A glycine partway along a helix leaves an open patch where a neighboring protein can come close to the backbone. It lies in the site considered here on the flagellar protein FlgN from Pseudomonadota, the target of an 81-residue minibinder. All structures and binding effects below were computed, and none has been tested by experiment.

Target sequence: MPGLPILHRDLLAALDEIESLLAQPELDQLRLSRVRLYISRVNGERRNTVDALCLARERQAGGVIAQQFAALRQSNIDTSIEYTMHVGAWGLREIAEDWPAYCRASTALVRSLRQQIAIEQALLCMTPEGADPLALSDPRGYMGRQLPNQDIGAPHGHPPRPHLR

Starting binder: MRRTLRSLIEVLRDYIRRVFPNPDDLRFFKDLVEGDIDNLDDETLERIIDEAGEKLSIPEAEVLEALFAIFYIRELRSLRR

Computed backbone of the complex, before any changes:
């Protein structure tokens, strides 16, 4: 299972792809269907990973730091609810019937996902107990601590062992 | 939170009914995926798209929507509190 920084990179790239489709005046049904499924798979992995990390760190921390991870976990849940409600409203027929309305709804959802990813990057990839005080006041705490995996351009999500289904 | 989960169950159930008005088609797709859509790689996805499209004579976009619907059957376990 890929780590959270890889999931973030892959999801952000897929959000870029769906935004390019939403900018088109007409529905590209095949490309949209493919990217929607891919986003759903990667976002599901992101959600589960974030939930597990938040629970573990909440248990290890106390006070304000534990509250911070509980709030992040709730934000993750709220984003997942928003995503699921969007899915239920927009099947292929509904999308085809009102492409502009779908584009507006999807643009709003993409914004919410990008905001959630940014919060996760700040709190989970910078420090185990929330914001790392050294990272926030120390230049060593910026992007250089997260060694970017710039050679991973291909989609992944293929688990190490075959899916038995 | 329990009221929210029930609302999500109703939303997903309604969506699934719109995608699969015939429950035999839902059963077909569940069997084709063999129970866990979370681990579809590109090769497996293309095989499923080709097989379902051929057997049901439906466009790829409709196969992808069917797979999308099956994925969201699992969503409820992840939202459990």
């Amino acid at each position: 299972m890929p780590g959270l920084p890889i999931l973030h990179r892959d999801l952000l790239a897929a959000l870029d792809e769906i935004e390019s489709l939403l900018a088109q005046p007409e529905l590209d049904q095949l490309r949209l269907s493919r990217v929607r499924l891919y986003i759903s798979r990667v976002n599901g992995e992101r959600r589960n990973t974030v939930d597990a990390l938040c629970l573990a760190r909440e248990r290890q921390a106390g006070g304000v730091i534990a509250q911070q991870f509980a709030a992040l976990r709730q934000s993750n849940i709220d984003t997942s609810i928003e995503y699921t409600m969007h899915v239920g409203a927009w099947g292929l027929r509904e999308i085809a019937e009102d492409w502009p309305a779908y584009c507006r709804a999807s643009t709003a959802l993409v914004r919410s996902l990008r905001q959630q990813i940014a919060i996760e990057q700040a709190l989970l990839c910078m420090t185990p107990e929330g914001a790392d005080p050294l990272a926030l006041s120390d230049p060593r705490g910026y992007m250089g601590r997260q060694l970017p995996n710039q050679d991973i351009g291909a989609p992944h999500g293929h688990p190490p062992r075959p899916h038995l289904r | 939170m329990r009221r929210t989960l029930r609302s999500l169950i109703e939303v997903l159930r309604d969506y699934i009914r719109r995608v699969f008005p015939n429950p035999d088609d839902l059963r077909f797709f569940k069997d084709l995926v063999e129970g866990d859509i979370d681990n579809l790689d590109d090769e497996t996805l293309e095989r499923i798209i080709d097989e379902a499209g051929e057997k049901l004579s439906i466009p790829e976009a409709e196969v992808l929507e069917a797979l999308f619907a099956i994925f969201y059957i699992r969503e409820l376990r992840s939202l459990r509190r």

In the starting model, the binder's first helix lay against that glycine, target G88, and nearby T84 and G91. Its fourth helix ran across target L37, S40, Y83 and V87, with glutamates pairing with target R34 and R47. Every substitution below is in the binder, and each step was built on the best design so far.

The first step was D36E/I37R/L67I/F71T. Binder L67 had rested on target L37 and F71 on target S40 and R41, while the two loop residues made little or no contact. This set was predicted to weaken affinity. I67 still met target L37, but T71 only grazed it, and the binder shifted. Losing the packing on target S40 and R41 may have contributed.

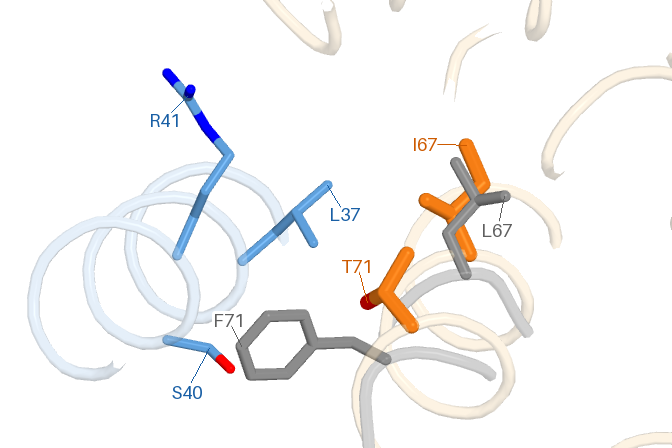
F71T and L67I near target L37, S40 and R41, with old side chains gray, new ones orange and target residues blue. Only one of the repeated predictions is pictured each time, with dashes for its possible hydrogen bonds; the text follows the consensus of the predictions, so the two can differ.

Next came Y72M/L79M. Binder Y72 had touched target S40, Y83 and V87, and L79 had no lasting contact. Predicted binding improved greatly, and both substitutions were carried forward. M72 kept target Y83 and V87, M79 reached target R47, and a shift brought binder M1 onto target I81. Flexible methionines may have let the helix settle better, though their contributions were not separated.

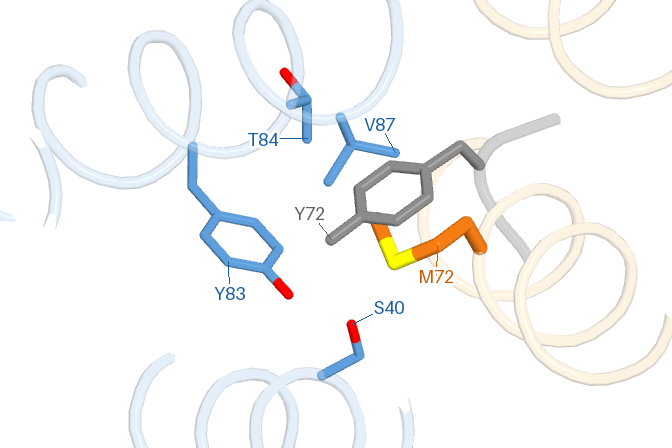
Y72M near target S40, Y83, T84 and V87.

D38E/L40M/A61V/L67Y changed a noncontacting aspartate and the binder residues touching target R41, Q29 and L37, respectively. This binder was a far weaker predicted hit than the best design so far. No reliable pose emerged, so crowding by the larger side chains at 61 and 67 is only a guess.

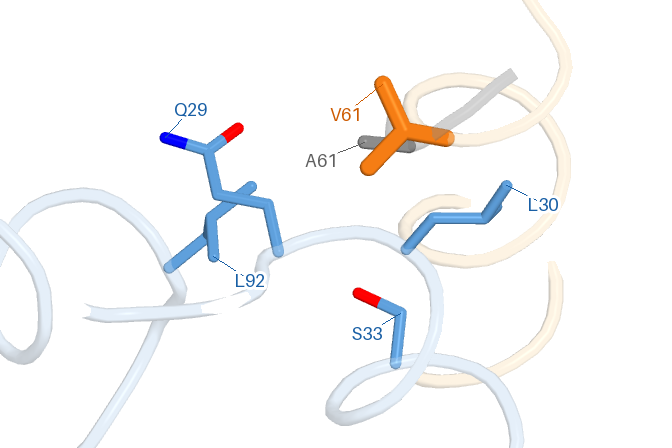
A61V near target Q29, L30, S33 and L92.

In E62L/S78D, binder E62 had no steady partner and S78 only brushed target R47. Predicted affinity stayed about the same, and the pair was not kept. Neither new residue made a lasting contact, so placing an acid near an arginine did not guarantee a salt bridge.

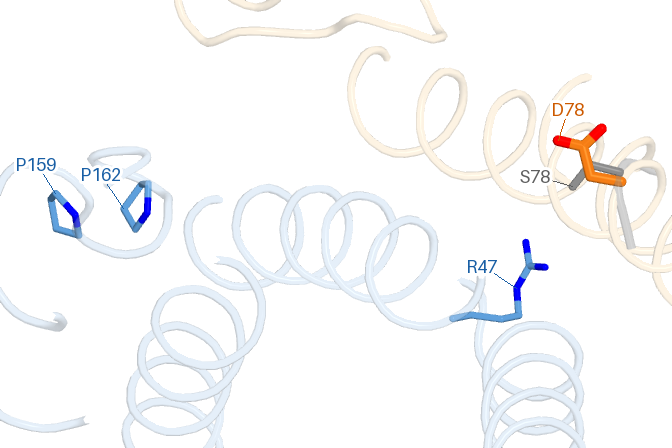
S78D near target R47, P159 and P162.

R6K/M72I altered a noncontacting arginine and the methionine lying on target Y83 and V87. Modeled binding worsened sharply. I72 held target V87 but lost Y83, and as the pose moved, binder Y15 lost its hydrogen bonds to the backbone of target G88 and G91. Isoleucine, shorter and branched near the backbone, probably lacked the reach of methionine or tyrosine.

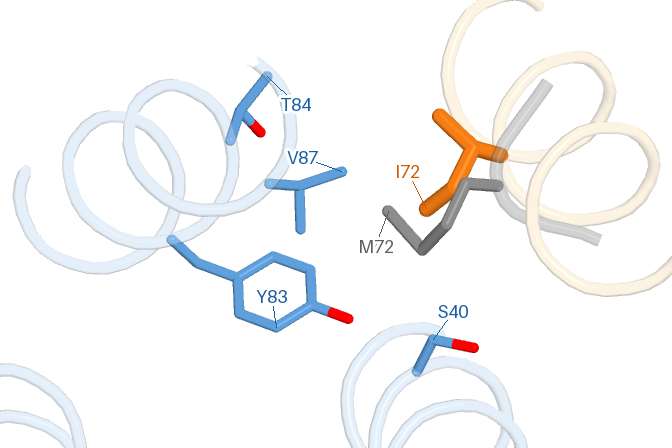
M72I near target S40, Y83, T84 and V87.

R2K/Y15N replaced another noncontacting arginine along with that tyrosine, which also packed against target W90 and G91. The result was a weaker predicted hit. N15 made no steady contact. Asparagine can form hydrogen bonds, but it was probably too short to reach this stretch of backbone.

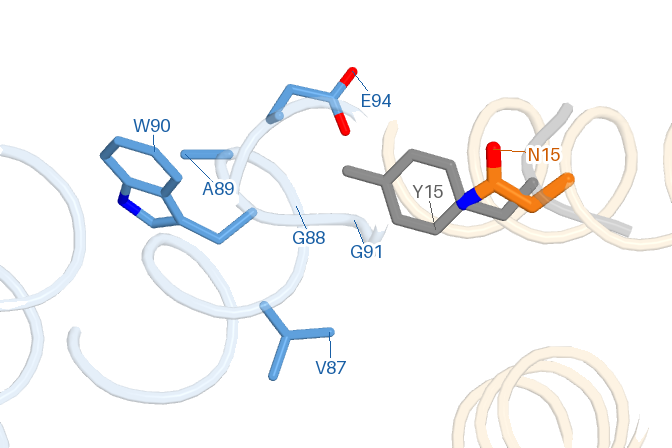
Y15N near target residues V87 through G91 and E94.

The next step was V11Q/R18E. Binder V11 had covered target G88, and R18 had paired with target E94 despite the like charge of nearby target R93. These substitutions were expected to weaken affinity. Q11 only skimmed target G88, E18 formed no salt bridge with target R93, and binder Y15 lost its hydrogen bonds. The charge reversal apparently gave up a partner without finding another.

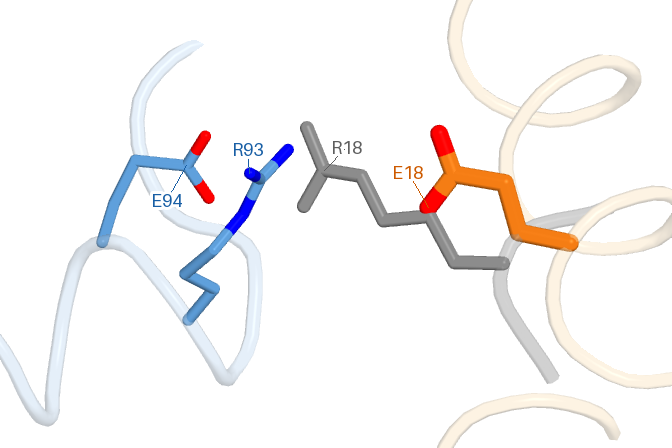
R18E near target R93 and E94.

R18T/E75D changed the binder residues forming salt bridges with target E94 and R47. Computed binding became much worse. D75 kept its bridge, whereas T18 made no steady contact and binder Y15 again lost its hydrogen bonds. Binder R18 may help hold the first helix in place, though the shorter acid could share the blame.

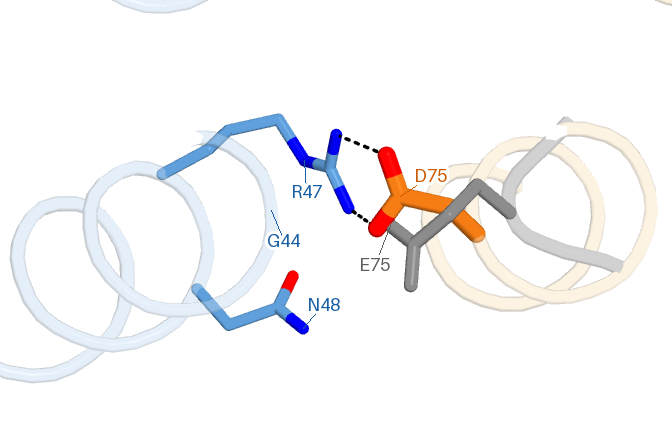
E75D near target G44, R47 and N48.

In L40I/R77F, binder L40 had both packed on target R41 and hydrogen-bonded to it through the backbone, while R77 had no steady contact. This binder was a much weaker predicted hit. I40 kept the hydrogen bond but not the packing, and F77 found no partner. Leucine's shape may matter here, as may a polar residue at 77.

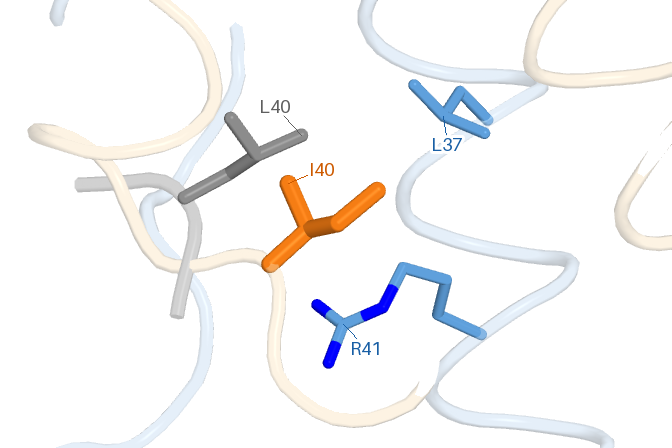
L40I near target L37 and R41.

E62I/R77V involved two binder residues without steady target contacts. The pair was predicted to lower affinity. Neither new side chain engaged the target, yet the pose shifted and binder Y15 lost its hydrogen bonds. The contacts do not explain why.

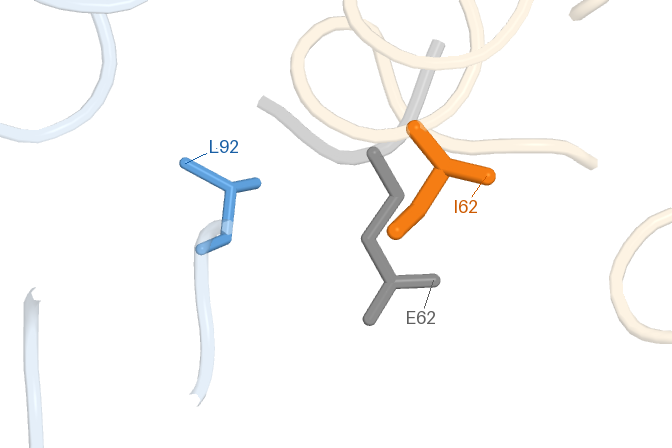
E62I near target L92.

Then came T4L/G35P/D42E/F71V. Binder T4 had grazed target M85, F71 had lain on target S40 and R41, and the other two had no steady contacts. Predicted binding improved, and all four were carried forward. L4 packed on target M85, V71 preserved the ring's contacts, and binder M72 gained target S40. Valine resembles the earlier threonine in shape, so its nonpolar surface may have suited this spot better, although both came with other substitutions.

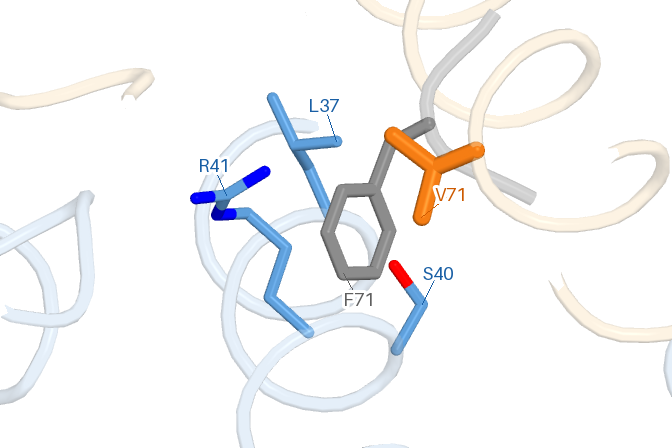
F71V near target L37, S40 and R41.

L5Y/D41S replaced two binder residues that had no lasting target partner. The model made this a weaker hit than the best design so far. Y5 only brushed target I81 and S41 found no partner, leaving the decline unexplained.

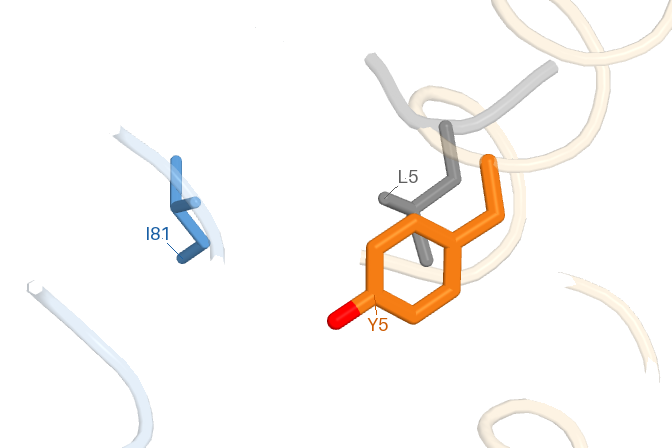
L5Y near target I81.

L40I/D41S/E60D/L64E followed. Binder L40 had touched target R41 and D41 had no partner, while E60 had packed on target L30 and paired with R34, and L64 had covered target S33 and R34. Predicted affinity fell steeply. The model gave no trustworthy pose. Putting a charge in place of the packed leucine at 64 is a plausible cause, but it was not isolated.

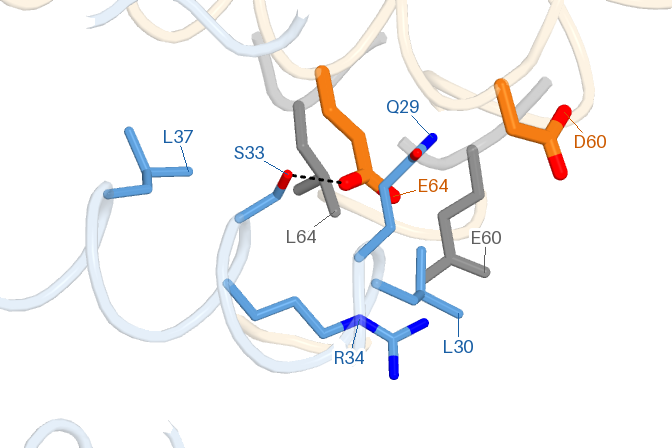
L64E and E60D near target Q29, L30, S33, R34 and L37.

In L12F/F68L, binder L12 had just reached target V87, while F68 had spanned target R36, L37, S40 and V87. Modeled binding improved, and both were carried forward. F12 packed on target V87 and G88, and L68 kept the old partners except S40. Binder M72 gained target T84, although L4 left target M85. With both positions meeting target V87, moving bulk from one to the other may have improved their shared fit.

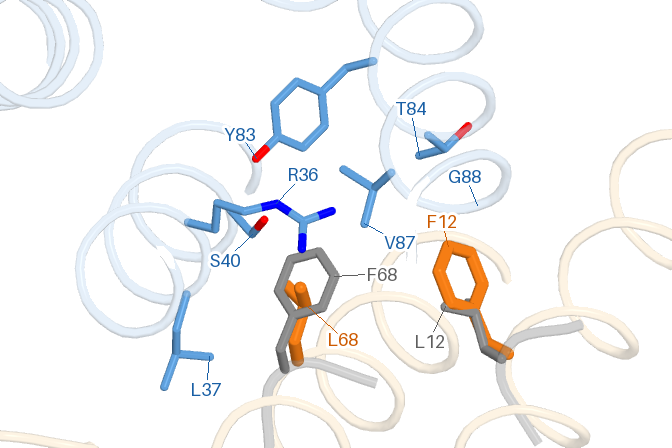
F68L and L12F near target R36, L37, S40, Y83, T84, V87 and G88.

L64F/L67Y put rings in place of the binder leucines on target S33 and R34 and on target L37. This was a far weaker predicted hit. F64 spread onto target L30 and L37, and Y67 stayed on L37, but binder E60 lost target L30 and R34, and binder L40 lost its hydrogen bond to target R41. The rings probably displaced useful neighbors.

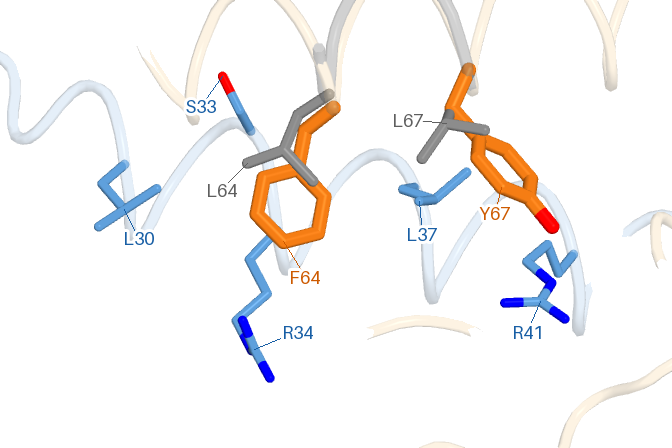
L64F and L67Y near target L30, S33, R34, L37 and R41.

L40N/L64F changed the binder leucines on target R41 and on target S33 and R34. The combination was predicted to weaken affinity. N40 kept only the backbone hydrogen bond, and although binder E42 gained a salt bridge to target R41, E60 lost its bridge to target R34. That loss accompanied F64 both times, suggesting that the ring interfered with it.

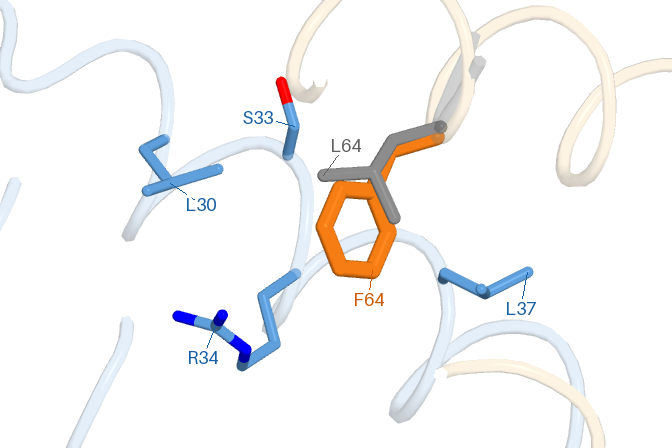
L64F near target L30, S33, R34 and L37.

The best design overall combined Y72M/L79M, T4L/G35P/D42E/F71V and L12F/F68L. It was predicted to bind far better than the starting binder, with a confidently modeled interface.

Final binder: MRRLLRSLIEVFRDYIRRVFPNPDDLRFFKDLVEPDIDNLDEETLERIIDEAGEKLSIPEAEVLEALLAIVMIRELRSMRR

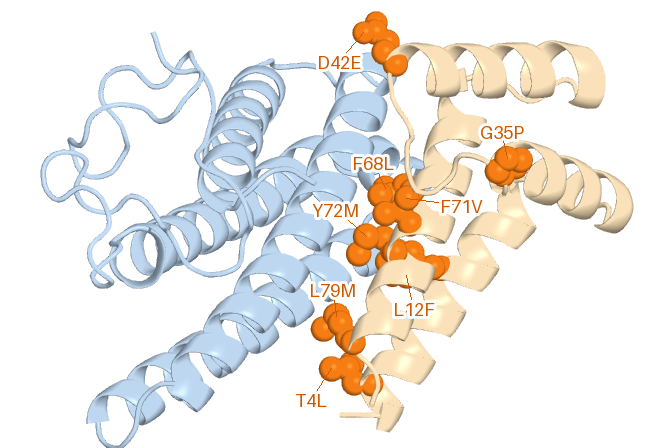
The whole final complex, with the target pale blue, the binder pale orange and side chains that differ from the start as orange spheres.

For this target, the predictions favored a fourth helix with moderately sized nonpolar side chains: leucines at binder 64, 67 and 68 along target S33 to L37, valine at 71 against target S40 and R41, and methionines at 72 and 79 reaching target Y83 and R47. On the first helix, they favored V11 and F12 over target G88, Y15 bonding to the target backbone, and R18 facing target E94. Binder E60 and E75 supplied acids for target R34 and R47, and binder L40 held target R41.

Because substitutions came in groups, these preferences remain inferences. The predictions argued against rings at binder 64 and 67, a charge at 64, isoleucine at 72, short polar residues at 15 or 71, and replacing R18 or L40. Extra contacts were not enough when they came at the cost of a neighbor's salt bridge or hydrogen bond.